Minibinder variants against a bacterial four-helix bundle protein

A lone tyrosine is the only aromatic residue in the site on this bacterial four-helix bundle protein. It lies on a mostly helical surface that mixes leucines and alanines with charged side chains. All statements about binding here are inferred from computed structures, and nothing has been measured.

Target sequence: MLRIYDVVLKMIAGLATIAEQIERRDSDLARQMRRAAASVALNTAEGMGNTAGHKRQRYQTALGSAREVMACVDVAKAMRYVTDVDADTVDHLDHVIATLVRLVRPGA

Starting 64-residue minibinder: SEQWDEIIRTLKKIRRGMEALRRLEARAEAGDGGVDDQIAAAIRGIEADARRLARLIKMYLRDN

In silico complex, binder last:
């Protein structure tokens, strides 16, 4: 299924703009968020792959990374590195987290 | 960084491919029987780009 992958890519495209804003003030936070965002894409894709092994573990890693992205955004807002965070990007991140929560549940 | 920028460029290419695929699928749903080869090619292109993106991300995470 490509649906979750498409939402992850939409999320990352929006995060790229946010990361540029963060980088001007705090390059370490920007790096942390970029790494976490890339990890979401990689682990979601690998969980979706044609090979079946460790699928849930891949989605668990993606979920942890997605929560880390959210934490980086929250810190950036609290520090006032960003003022008007794009609502569509936050919606995509929330969607990614909700979907990954379902994918890691037993019996899913 | 150069590696990050390449990830973003590849990601945007995949998104453009997915948008093009959705348009082709809408045409097929509307009865255009002439788009099946274009749909297959679009899917193959998206899959190739996704494999490249995975490779780029692995390098990025190793190097950064």
């Amino acid at each position: 299924m490509l649906r979750i992958y498409d939402v992850v890519l939409k999320m990352i495209a929006g995060l790229a703009t946010i990361a540029e804003q963060i980088e001007r003030r705090d390059s370490d936070l920007a790096r942390q968020m970029r790494r976490a965002a890339a990890s979401v894409a990689l682990n979601t894709a690998e969980g979706m792959g044609n090979t079946a092994g460790h699928k849930r573990q891949r989605y668990q890693t993606a979920l942890g990374s997605a929560r880390e992205v959210m934490a980086c955004v929250d810190v950036a807002k609290a520090m006032r590195y960003v003022t008007d965070v794009d609502a569509d990007t936050v919606d995509h991140l929330d969607h990614v987290i909700a979907t990954l929560v379902r994918l890691v549940r037993p019996g899913a | 960084s150069e590696q990050w920028d390449e990830i973003i460029r590849t990601l945007k290419k995949i998104r453009r491919g997915m948008e093009a695929l959705r348009r082709l699928e809408a045409r097929a749903e509307a009865g255009d029987g002439g788009v099946d080869d274009q749909i297959a090619a679009a899917i193959r292109g998206i899959e190739a780009d996704a494999r490249r993106l995975a490779r780029l991300i692995k390098m990025y995470l190793r190097d950064n």

The binder meets the target with two helices. On helix 1, W4, I8, L11, I14, R15 and M18 cover a surface that includes target Y5, L9, I12 and A16, while R22 pairs with target D6. On helix 2, A50, I57, K58, Y60 and L61 meet a surface that includes target Y5, R34, R35, A38, L42 and E46. Each round makes one mutation in the binder, starting from the best design so far.

Round 1 tries K58G. If it goes ahead, the starting design is predicted to remain much the better binder. Binder K58, on helix 2, lies against target L42 and forms a salt bridge with target E46. Glycine can do neither and tends to destabilize helices, which may explain why the variant cannot be placed reliably on the target.

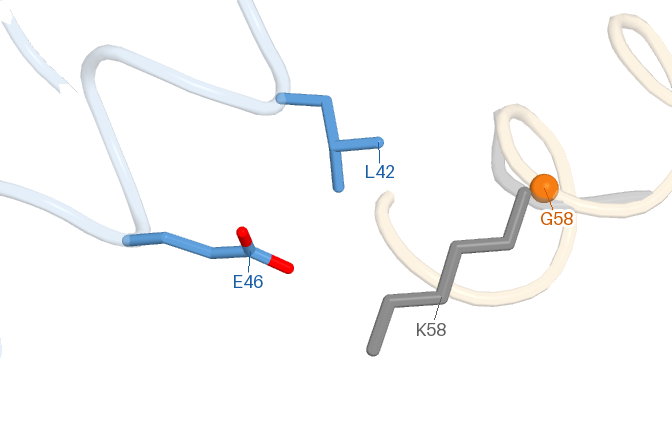
K58G beside target L42 and E46, with the old side chain gray, the new residue orange and target residues blue. Each close-up shows one of several predicted models, with close polar atoms joined by dashes; the text goes by what most predictions agree on, which may be fewer bonds.

Round 2 brings M18N, and here's the deal: predicted binding is far worse. Binder M18, on helix 1, rests against target Y5 and D6. The variant's position is uncertain, but short, polar asparagine is probably a poor cover for the tyrosine ring.

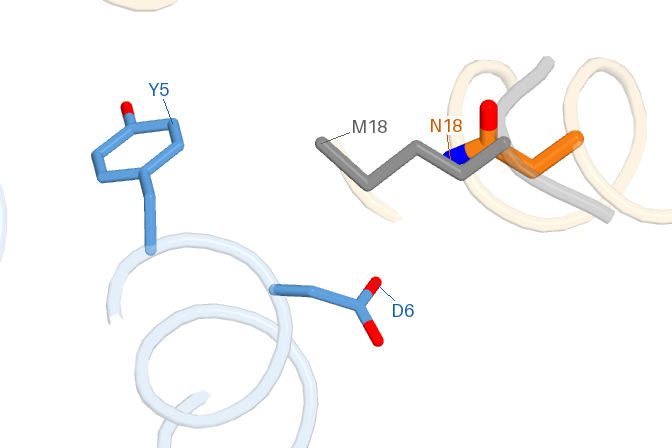
M18N with target Y5 and D6.

In round 3, it seems from the prediction that N64Y binds far less strongly than the best design so far. Binder N64, in the terminal loop, has a backbone hydrogen bond with target R31. Such a bond need not depend on the side chain, and no dependable complex emerges, so the contacts leave this loss unexplained.

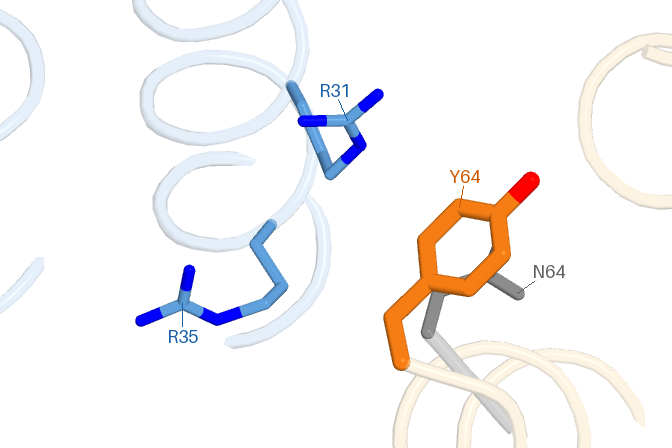
N64Y with target R31 and R35.

If K58N goes ahead in round 4, the best design so far is expected to stay far ahead. No trustworthy arrangement is found for the variant. Asparagine is uncharged and likely too short to lie along target L42 and reach target E46 as lysine does.

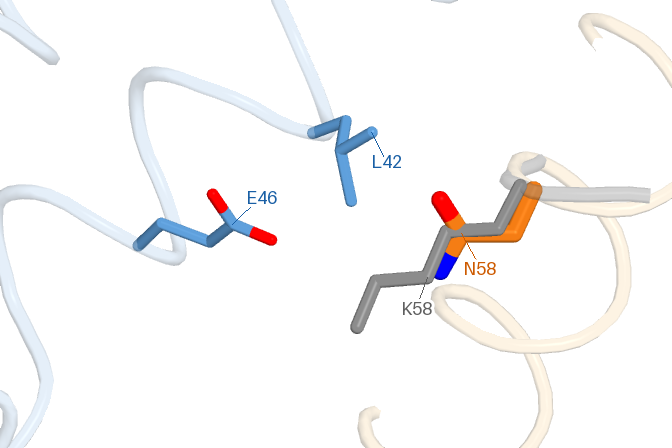
K58N with target L42 and E46.

For I8T in round 5, the upshot is much weaker predicted binding. Binder I8, on helix 1, sits against target A16. Threonine keeps the branched shape but is smaller and carries a hydroxyl, plausibly a poor match for a nonpolar spot. How the variant would dock is unclear.

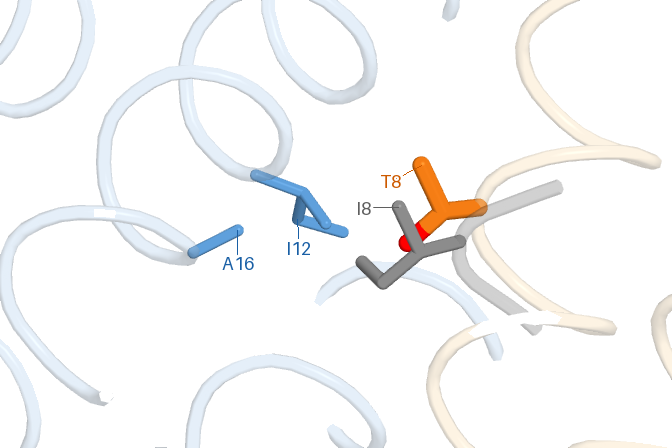
I8T with target I12 and A16.

Round 6's L53I appears, as modelled, to bind far less strongly than the best design so far. Binder L53, on helix 2, only grazes target Y5 and L9, so direct contacts hardly explain why the variant lacks a convincing placement. Branching nearer the backbone may disturb the helix or its packing.

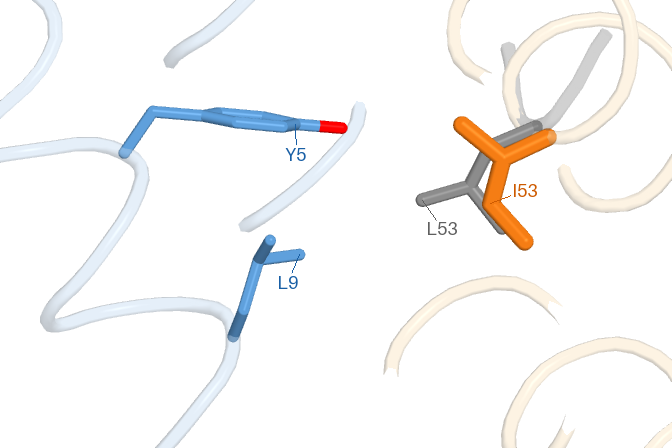
L53I with target Y5 and L9.

Should M18R go ahead in round 7, the best design so far remains the better predicted binder by a wide margin. Arginine has methionine's reach and could in principle pair with target D6, yet the complex is poorly defined. Together with M18N, this suggests that packing against target Y5 calls for a nonpolar side chain.

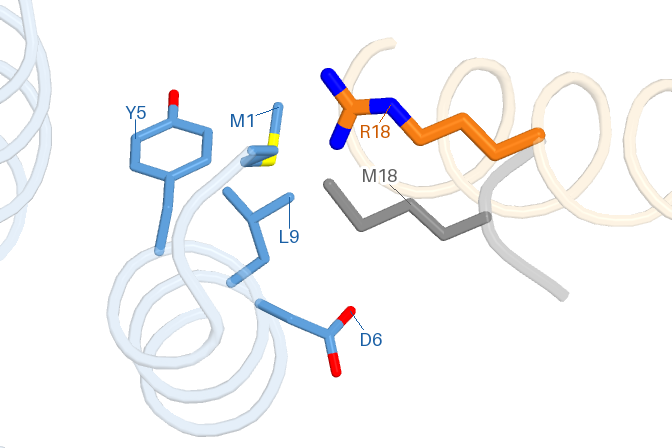
M18R with target M1, Y5, D6 and L9.

The story with L61A in round 8 is that computed binding is far worse. Binder L61, late in helix 2, leans on target R35 and shares a backbone hydrogen bond with it. The variant has no clear binding position. Alanine keeps the backbone, so the missing bulk is the likelier cause.

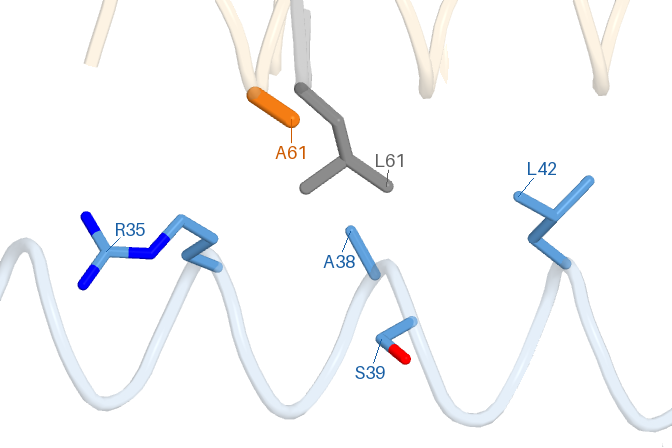
L61A with target R35, A38, S39 and L42.

In round 9, W4D seems to have far lower predicted affinity than the best design so far. Binder W4, early in helix 1, lies against target I12 and R34. Aspartate might attract the arginine but probably cannot replace a broad nonpolar ring, and the variant's own docking is unreliable.

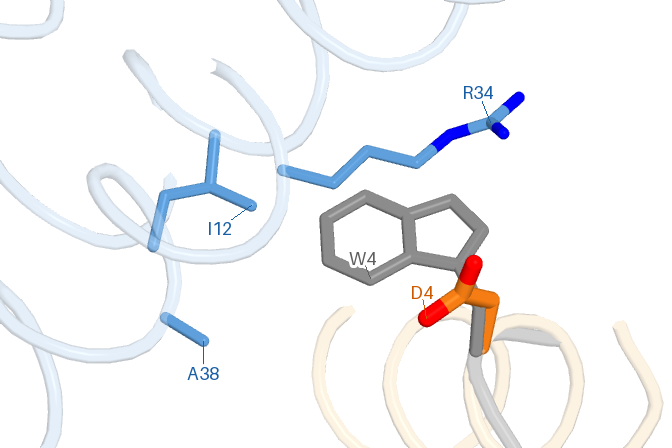
W4D laid onto the earlier design's pose, with target I12, R34 and A38.

If L53F is made in round 10, the best design so far is predicted to bind much better than the variant. Leucine's light touch on target Y5 and L9 gives way to an uncertain complex. With isoleucine also faring badly, this position may depend on shape more than on hydrophobicity.

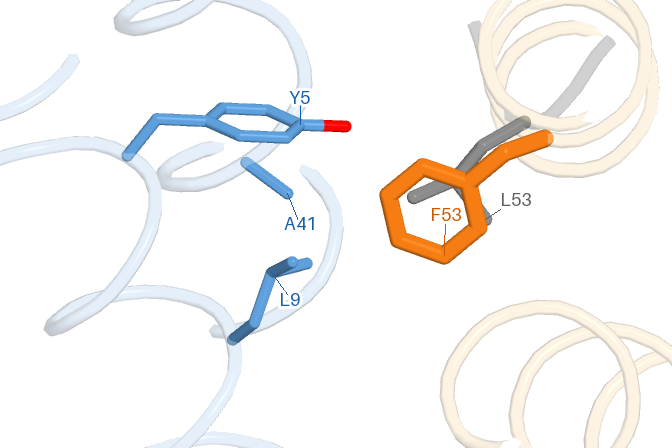
L53F with target Y5, L9 and A41.

Round 11 tries K58R, and the upshot is better predicted binding, so the mutation is carried forward. Arginine keeps lysine's contact with target L42 and its salt bridge with target E46. The partners are unchanged, but the longer side chain and broader charged group may engage the glutamate more favorably.

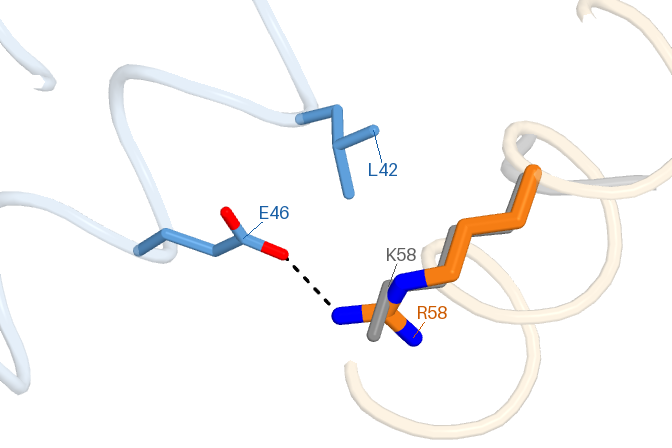
K58R with target L42 and E46.

Round 12 repeats L53F, now alongside R58, and in the prediction it seems to bind far less strongly than the best design so far. This time the ring is placed against target Y5, L9 and A41. More contact brings no benefit, possibly because the ring crowds a space that leucine fits.

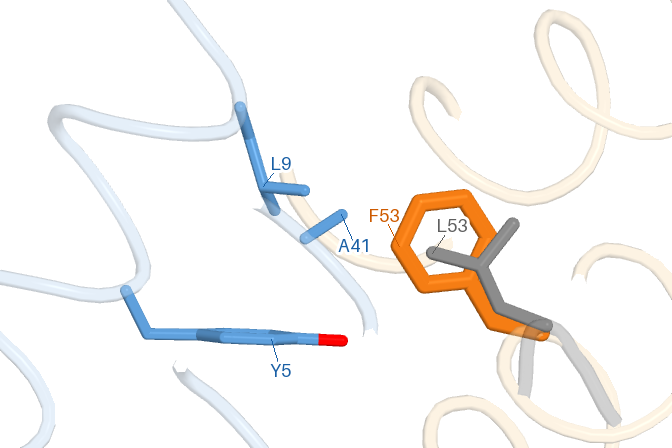
L53F with target Y5, L9 and A41 drawn around it.

If R22N goes ahead in round 13, the best design so far is expected to remain much the stronger binder. Binder R22, on helix 1, forms a salt bridge with target D6. Neutral asparagine cannot, which may be why the variant finds no well-supported position.

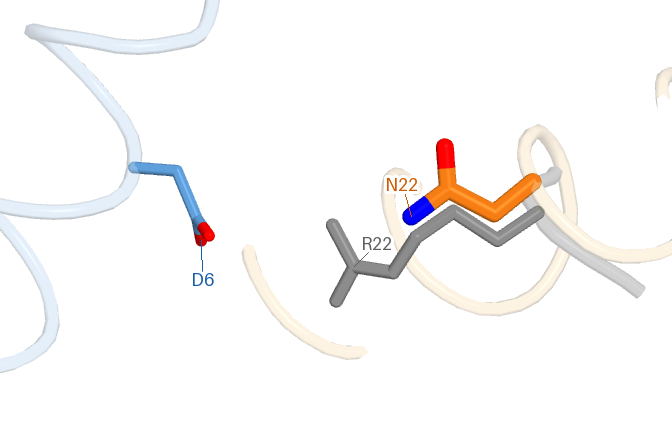
R22N with target D6.

Here's the deal with L11I in round 14: it is predicted to bind better, and it is kept along with K58R. On helix 1, leucine touches target L9, I12 and A13, whereas isoleucine keeps only L9 and I12. The contacts alone do not explain the gain, though isoleucine may fit this hydrophobic patch more comfortably.

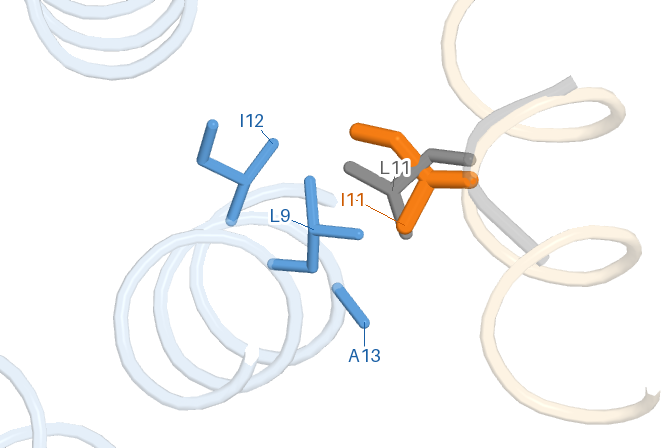
L11I with target L9, I12 and A13.

In round 15, I14W appears, as computed, to bind far less strongly than the best design so far. Binder I14, on helix 1, rests on target L9, and tryptophan reaches target D6 as well. Binder L61 gains contact with target A38 and L42, but binder R15 loses target L9, and binder M18 loses target Y5 and D6. The large ring probably shifts helix 1 away from the surface it covered.

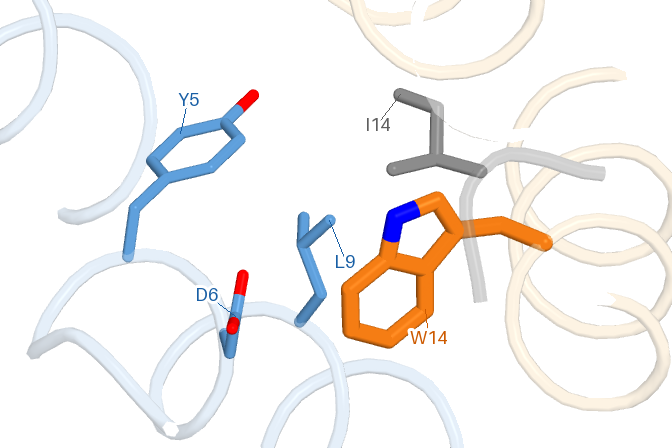
I14W with target Y5, D6 and L9.

If I57V goes ahead in round 16, the best design so far is roughly matched in predicted binding. At this helix 2 position both side chains meet target A38 and L42, so isoleucine's extra carbon seems to add little. The binder keeps I57.

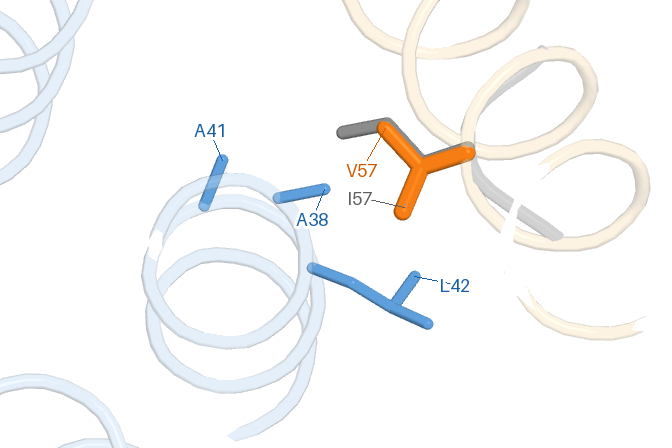
I57V with target A38, A41 and L42.

With R15L in round 17, the story is better predicted binding, and the mutation is kept. On helix 1, leucine lies against target L9 and K10, just as arginine does. It plausibly suits the nonpolar L9 better and removes a positive charge from beside K10. The gain comes even though binder R22 now sits near that same target lysine.

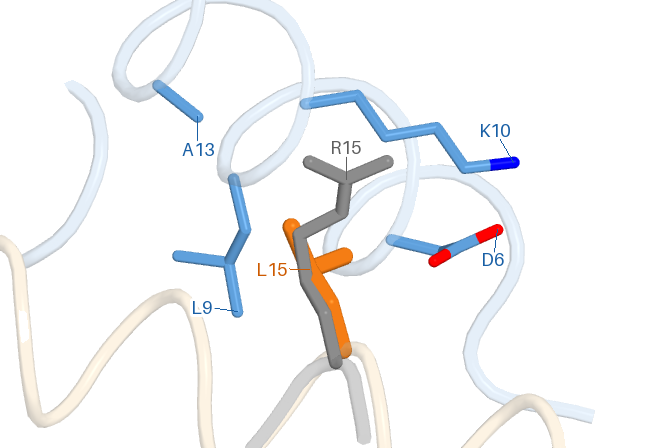
R15L with target D6, L9, K10 and A13.

The best design overall is L11I+R15L+K58R. It is predicted to bind far better than the start, and its interface is modelled with confidence.

Final sequence: SEQWDEIIRTIKKILRGMEALRRLEARAEAGDGGVDDQIAAAIRGIEADARRLARLIRMYLRDN

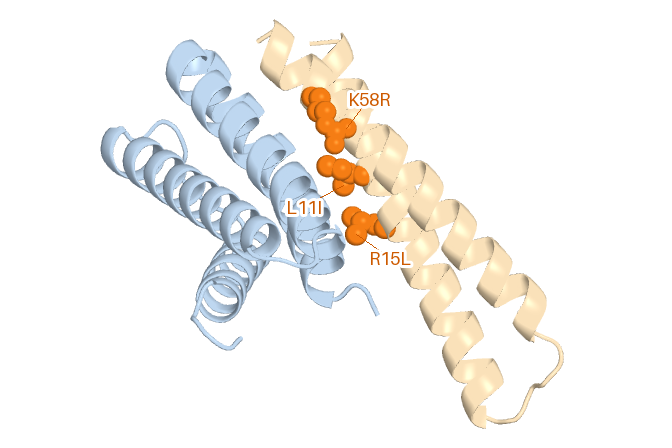
The whole final complex, with the target pale blue, the binder pale orange and the side chains changed by L11I+R15L+K58R as orange spheres.

The predictions favor a nonpolar binder face supported by salt bridges. On helix 1, that means tryptophan at 4 against target R34, isoleucines at 8, 11 and 14 over target A16, I12 and L9, leucine at 15 beside target L9 and K10, and methionine at 18 against target L2, Y5 and D6. On helix 2, they favor leucine at 53, isoleucine or valine at 57 against target A38 and L42, and leucine at 61 against target R35. Long, positive side chains suit the target's acids, with arginine at 22 for D6 and arginine ahead of lysine at 58 for E46. Binder A50 and Y60 also touch the target but are never varied.

The predictions disfavor polar or charged replacements at binder positions 4, 8 and 18, short neutral residues at 22 and 58, and alanine at 61. They also count against isoleucine at 53 and new aromatic rings at 14, 53 and 64. At 14 and 53, fit appears to matter more than added bulk.